Shaping a Nanobody Against a DUF1311 Protein

A helical lysine stands out on this DUF1311 domain-containing protein from Photobacterium damselae, offering a binder both a charged tip and a long hydrocarbon stem. The structures and binding outcomes here are computational estimates, and none has been measured.

Target sequence: MSYAQSAPQGNSDVTQSCMGNENLDESGLETCLVNAGNAAKSQVYDLSAQGDKLTSQVEQECAHLKKVTADDADGTKAKVKWATCYANAWSAARDQFLGEKY

Starting nanobody: QVQLQESGGGLVQPGGSLRLSCAASGFLEDDDFMYWVRQAPEKGLEWVSTIMDDDSFTYYKDSVKGRFTVSRDNAKNTLYLQMNSLKPEDAAQYYCAKLDFDESGSRKYKRSRGQGTQVTVSS

Folding the sequences together gives this model.
Amino acid sequence: MSYAQSAPQGNSDVTQSCMGNENLDESGLETCLVNAGNAAKSQVYDLSAQGDKLTSQVEQECAHLKKVTADDADGTKAKVKWATCYANAWSAARDQFLGEKY
Amino acid sequence: QVQLQESGGGLVQPGGSLRLSCAASGFLEDDDFMYWVRQAPEKGLEWVSTIMDDDSFTYYKDSVKGRFTVSRDNAKNTLYLQMNSLKPEDAAQYYCAKLDFDESGSRKYKRSRGQGTQVTVSS
Repeated sequence: MSYAQSAPQGNSDVTQSCMGNENLDESGLETCLVNAGNAAKSQVYDLSAQGDKLTSQVEQECAHLKKVTADDADGTKAKVKWATCYANAWSAARDQFLGEKY
Repeated sequence: QVQLQESGGGLVQPGGSLRLSCAASGFLEDDDFMYWVRQAPEKGLEWVSTIMDDDSFTYYKDSVKGRFTVSRDNAKNTLYLQMNSLKPEDAAQYYCAKLDFDESGSRKYKRSRGQGTQVTVSS
């Protein structure tokens, strides 16, 4: 890309802003990751007509991470794992369409 | 209490490869959440990669995708980071880390992190 456009968008770094923030507790980390995924999802809908198809695919990809195990009785670990999958899947989808747009 | 020890760092030319290891001295659970971070001089911590206990759930910072691979050897209780096509921007102290979720009901997670291993990339 020869244009001098600023591309340091938070979207490609959303997992960094969550995982690099040592002050987040587990609820804050989940919320941070969900917000990141929702932002990337919104961009996919803005960039393409494939949002509904990709929503089904992300849901299927991440679905088994919602399973709560006996050693995670309140589901906290499952929530963080699911949110990690959600954020990364939508970020990857968005990045694919950002690359195609250029 | 789990202790983590990184190894495998060193000096490499641009385009070279290194494999980092992270050995746990205590018990790890199969569903643990582990990750790599790095810190260059005078910079903050930068997340690099996450692995959850299933090979299908590996994640990478955008600038290392396709070049770095995180993996786990269950028999050796060891996490790896294979780094290919290294660039000067990858030079940093690399830390292996694990998220622990507090059992007490406070639900506060804790980070376990080793001393790190230095990766230097220079021509």

That lysine is the target's Lys81. Numbering is sequential along each chain, not by an antibody scheme. Every mutation is in the nanobody, and each candidate is built on and compared with the current lead, initially the starting design.

Problem. What does Met52→Leu do in the CDR2 loop?

Solution. It ranks about the same and is not kept. Leucine, hydrophobic like methionine, rests against the same target residues: Leu65, Lys81 and Thr84.

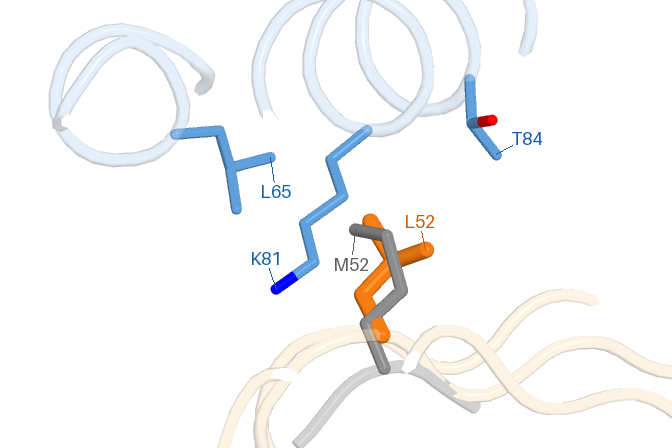
Met52→Leu, with the old side chain gray, the new one orange, and target Leu65, Lys81 and Thr84 blue. Only one of the repeated predictions is pictured each time, with dashes for its possible hydrogen bonds; a bond that most other predictions lack is treated as absent in the text.

Problem. How do Met52→Glu and Tyr59→Asn fare together in CDR2?

Solution. They rank far worse and are dropped. In the lead, Tyr59 covers target Thr84, Cys85 and Asn88, beside the Met52 patch. The variant cannot be placed reliably, so a buried charge and a lost ring are only plausible causes.

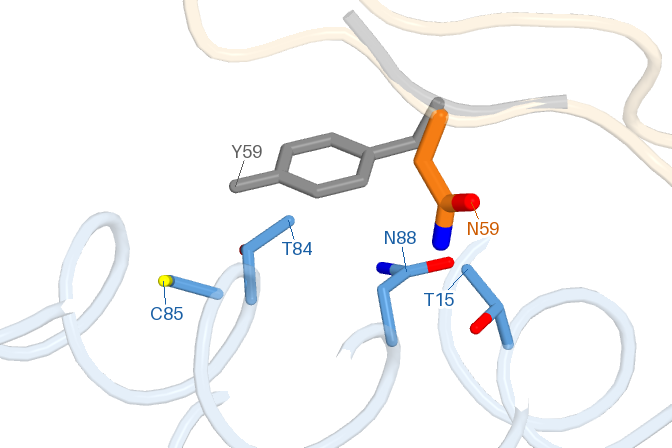
Tyr59→Asn, overlaid on the earlier pose, with target Thr15, Thr84, Cys85 and Asn88.

Problem. What if Tyr59→Asn comes with Phe101→Met in CDR3?

Solution. This pair is predicted to destabilize the complex greatly, so the lead stands. Phe101 had touched target Glu26, Thr76, Lys77 and Val80. No dependable pose emerges, and either missing ring could be responsible.

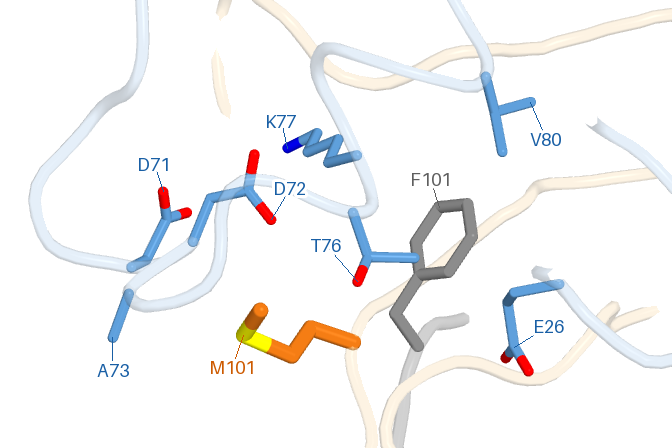
Phe101→Met among target residues including Glu26, Thr76, Lys77 and Val80.

Problem. What follows from Asp31→Gln in CDR1?

Solution. The candidate ranks better and becomes the current lead. Asp31 had a salt bridge to target Lys77 and a backbone hydrogen bond with Lys81, but sat near the target's negative Asp71. Gln31 makes no lasting contact, while binder Asp32 takes up Lys77. Reduced repulsion may explain the gain.

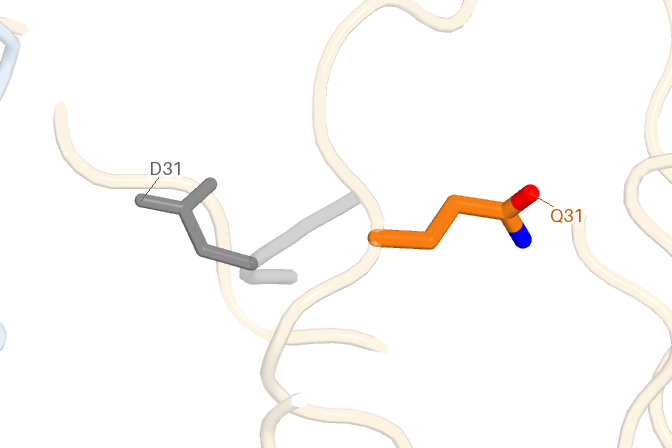
Asp31→Gln, with the old binder overlaid on the new pose and no target residue close enough to draw.

Problem. How does CDR2 respond to Met52→Gln with Phe57→Leu?

Solution. The pair ranks far worse and is discarded. Phe57 had lain against target His64, Leu65 and Cys85, sharing Leu65 with Met52. Added polarity and reduced bulk may spoil this patch, though the variant's pose is too uncertain to tell.

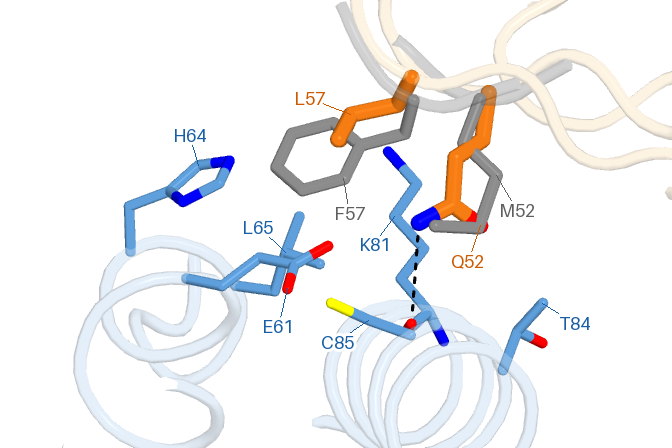
Met52→Gln and Phe57→Leu near target His64, Leu65, Lys81, Thr84 and Cys85.

Problem. What does Asp32→Gly do in CDR1?

Solution. It is predicted to destabilize the complex severely and is rejected. Asp32 formed salt bridges with target Lys77 and Lys81, whereas glycine holds no steady contact. Binder Phe33 also leaves target Met19. Lost charge pairing and a looser loop probably both contribute.

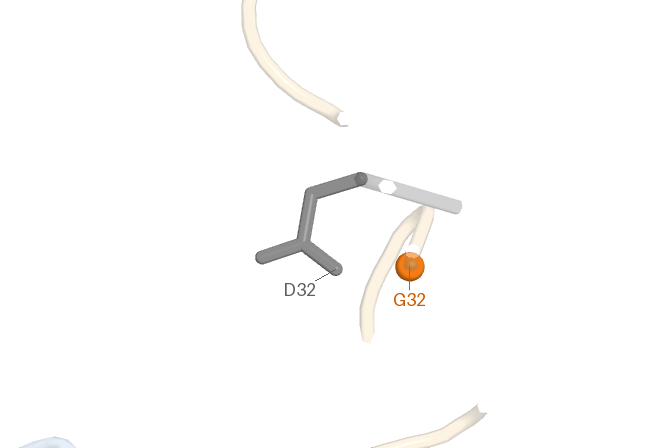
Asp32→Gly, with the old binder superposed on the new pose and no target residue within drawing range.

Problem. Where does Asp53→Gln in CDR2 rank?

Solution. It ranks worse, leaving the lead in place. Asp53 paired with target Lys81, but neutral glutamine finds no regular partner, suggesting that the charge matters.

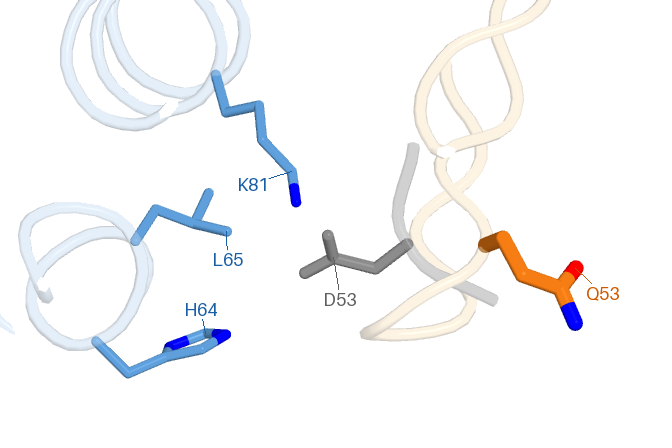
Asp53→Gln with target His64, Leu65 and Lys81.

Problem. What happens with Asp32→Asn?

Solution. It ranks worse and is set aside. Asparagine has nearly the shape of aspartate, yet only grazes target Lys77 and Lys81. Shape alone apparently cannot replace the salt bridges.

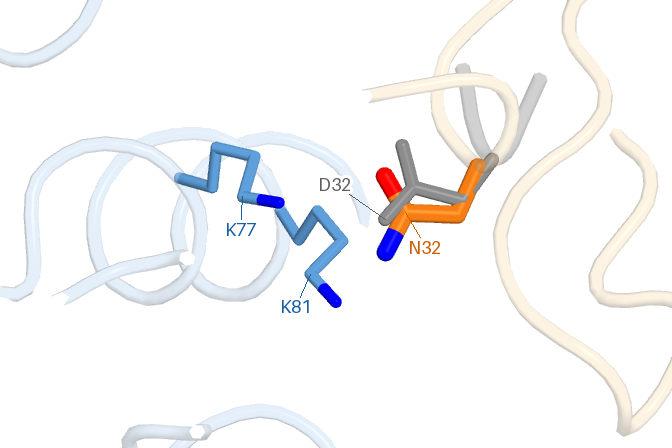
Asp32→Asn with target Lys77 and Lys81.

Problem. How do Tyr59→Phe in CDR2 and Glu103→Met in CDR3 combine?

Solution. They are predicted to destabilize the complex and are not retained. Phe59 keeps target Thr84 and Asn88 and adds Cys85. Met103 reaches target Asp71 and Asp72, where glutamate had no firm contact, while binder Lys61 loses its hydrogen bond to target Gln16. These contacts do not clearly explain the decline.

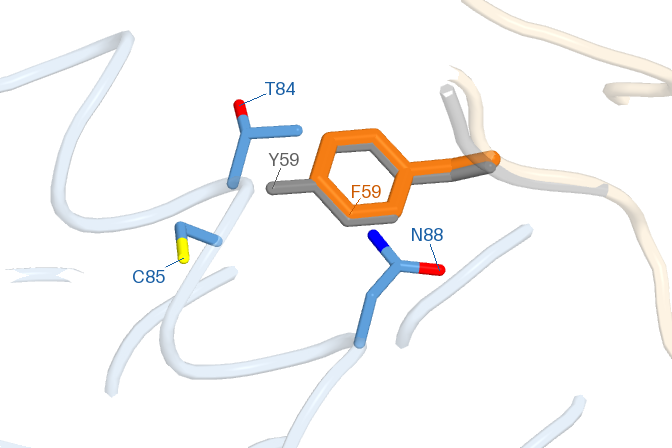
Tyr59→Phe with target Thr84, Cys85 and Asn88.

Problem. What about Asp32→Glu with Glu103→Lys?

Solution. The ranking is essentially unchanged, and the lead stays. The longer Glu32 gives up the salt bridges and merely brushes target Lys81, while Lys103 meets target Asp71. A positive charge near that acidic loop may offset the loss, but neither mutation is tested alone.

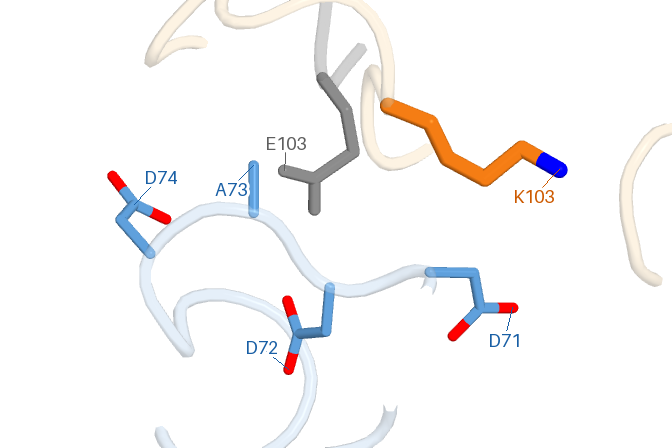
Glu103→Lys with target Asp71, Asp72, Ala73 and Asp74.

Problem. What is the effect of Phe57→Met?

Solution. It ranks level with the lead and is not adopted. Methionine keeps target His64 and Cys85 but loses Leu65. A flexible hydrophobic chain seems able to stand in for the ring.

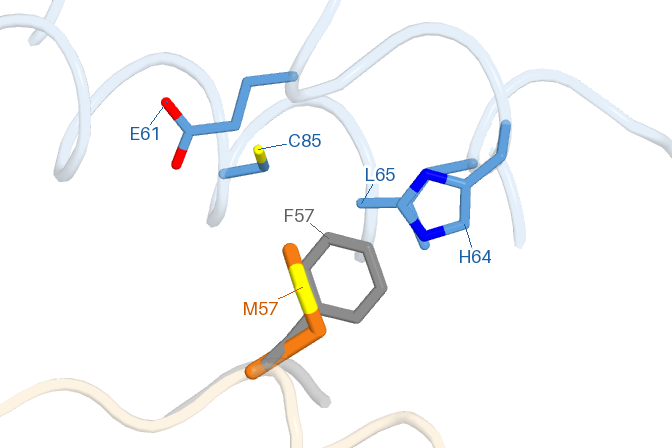
Phe57→Met with target Glu61, His64, Leu65 and Cys85.

Problem. What comes of Phe33→Ser in CDR1 with Phe101→Leu in CDR3?

Solution. The candidate ranks far worse and goes no further. Phe33 spanned target Met19, Val80 and Thr84, whereas the small, polar serine only skims Lys81. Position 101 lacks steady contact in both this lead and the variant, so Phe33 is the likelier loss, though the pair cannot prove it.

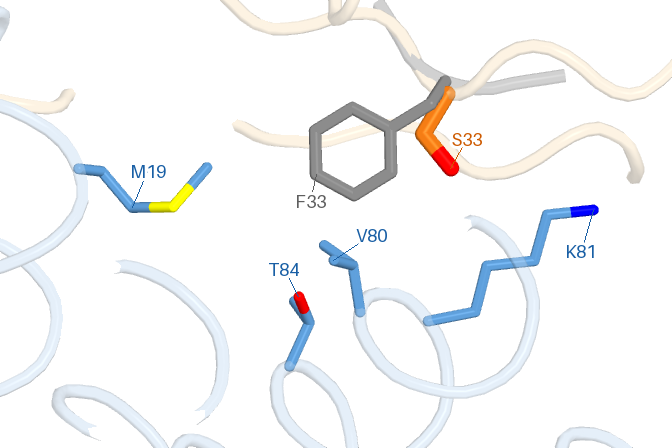
Phe33→Ser with target Met19, Val80, Lys81 and Thr84.

Problem. What does Tyr109→Phe change in CDR3?

Solution. It is predicted to stabilize the complex and joins Gln31 in the current lead. Tyr109 leaned on target Glu26 and made a backbone hydrogen bond with it. Phe109 lacks that bond but lies along both Asp25 and Glu26, perhaps fitting more easily without the hydroxyl. Elsewhere, binder Asp53 gains a hydrogen bond to target His64.

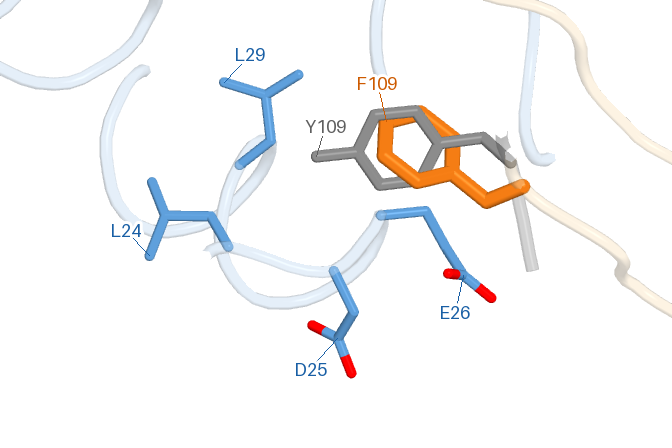
Tyr109→Phe with target Leu24, Asp25, Glu26 and Leu29.

Problem. How does Asp102→Ser in CDR3 compare?

Solution. It makes no clear difference and is left out. Aspartate had no persistent contact, and serine scarcely reaches target Asp71 and Asp72, so the position looks peripheral.

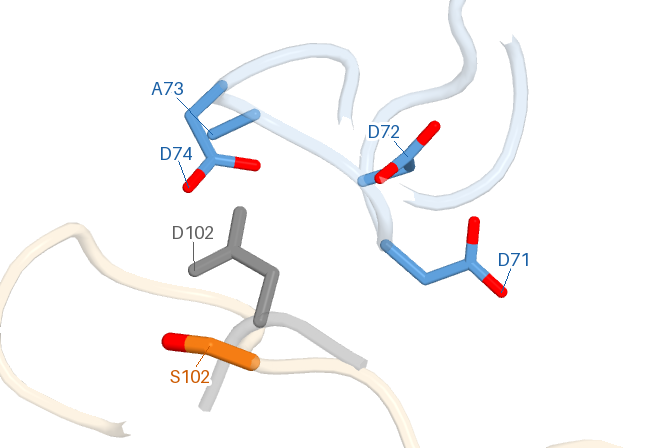
Asp102→Ser with target Asp71, Asp72, Ala73 and Asp74.

Problem. What results from Met52→Trp?

Solution. It ranks far worse, and the lead holds. Methionine touched target Lys81 and Thr84, but tryptophan keeps only Lys81. Binder Asp53 loses target His64 and Leu65, and binder Phe57 loses Cys85. The bulky ring probably pushes CDR2 out of place.

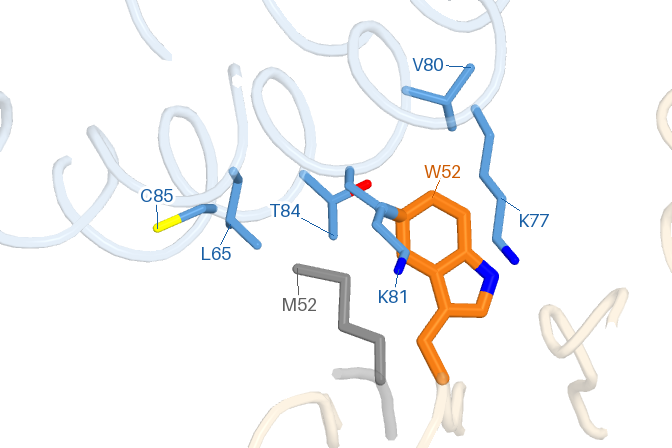
Met52→Trp among target residues including Leu65, Lys81, Thr84 and Cys85.

Problem. How do Gln31→Asp and Met52→Leu perform together?

Solution. They rank better and give the new lead. Unlike the unengaged glutamine, Asp31 bonds with target Thr69, Lys77 and Lys81, despite nearby Asp71. Leu52 adds target Leu65 to Lys81 and Thr84, and binder Lys61 gains a salt bridge with target Asp13. Earlier, leucine was neutral and removing Asp31 helped, so the effects seem to depend on the surrounding sequence, and neither mutation earns sole credit.

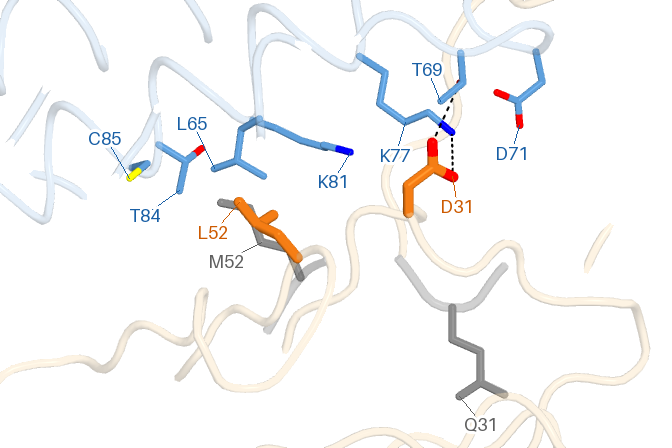
Gln31→Asp and Met52→Leu near target Leu65, Thr69, Asp71, Lys77, Lys81 and Thr84.

This candidate is the best overall and ranks far better than the start, with a confidently predicted interface. Since position 31 is aspartate again, its net mutations are Met52→Leu and Tyr109→Phe.

Final nanobody: QVQLQESGGGLVQPGGSLRLSCAASGFLEDDDFMYWVRQAPEKGLEWVSTILDDDSFTYYKDSVKGRFTVSRDNAKNTLYLQMNSLKPEDAAQYYCAKLDFDESGSRKFKRSRGQGTQVTVSS

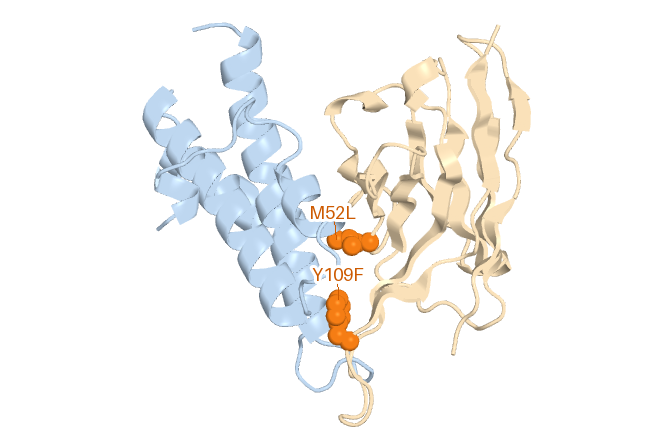
The final complex, with the target pale blue, the binder pale orange, and side chains that differ from the start as orange spheres.

The predictions favor a binder that meets target Lys77 and Lys81 with negative charge, particularly aspartates at 32 and 53. Position 31 can suit aspartate or glutamine, depending on context. Around target Met19, Leu65 and Thr84, they favor hydrophobic packing: leucine or methionine at 52, phenylalanine or methionine at 57, and probably Phe33 and Tyr59, which were changed only alongside other positions. Phenylalanine is preferred at 109, against target Asp25 and Glu26. Framework Trp47 and Arg113 also contact the target in the model, but were never varied.

The predictions argue against neutralizing 32 or 53 and against crowding 52 with tryptophan. With less certainty, they also discourage polar side chains at 52 and small polar replacements for the rings at 33 and 59.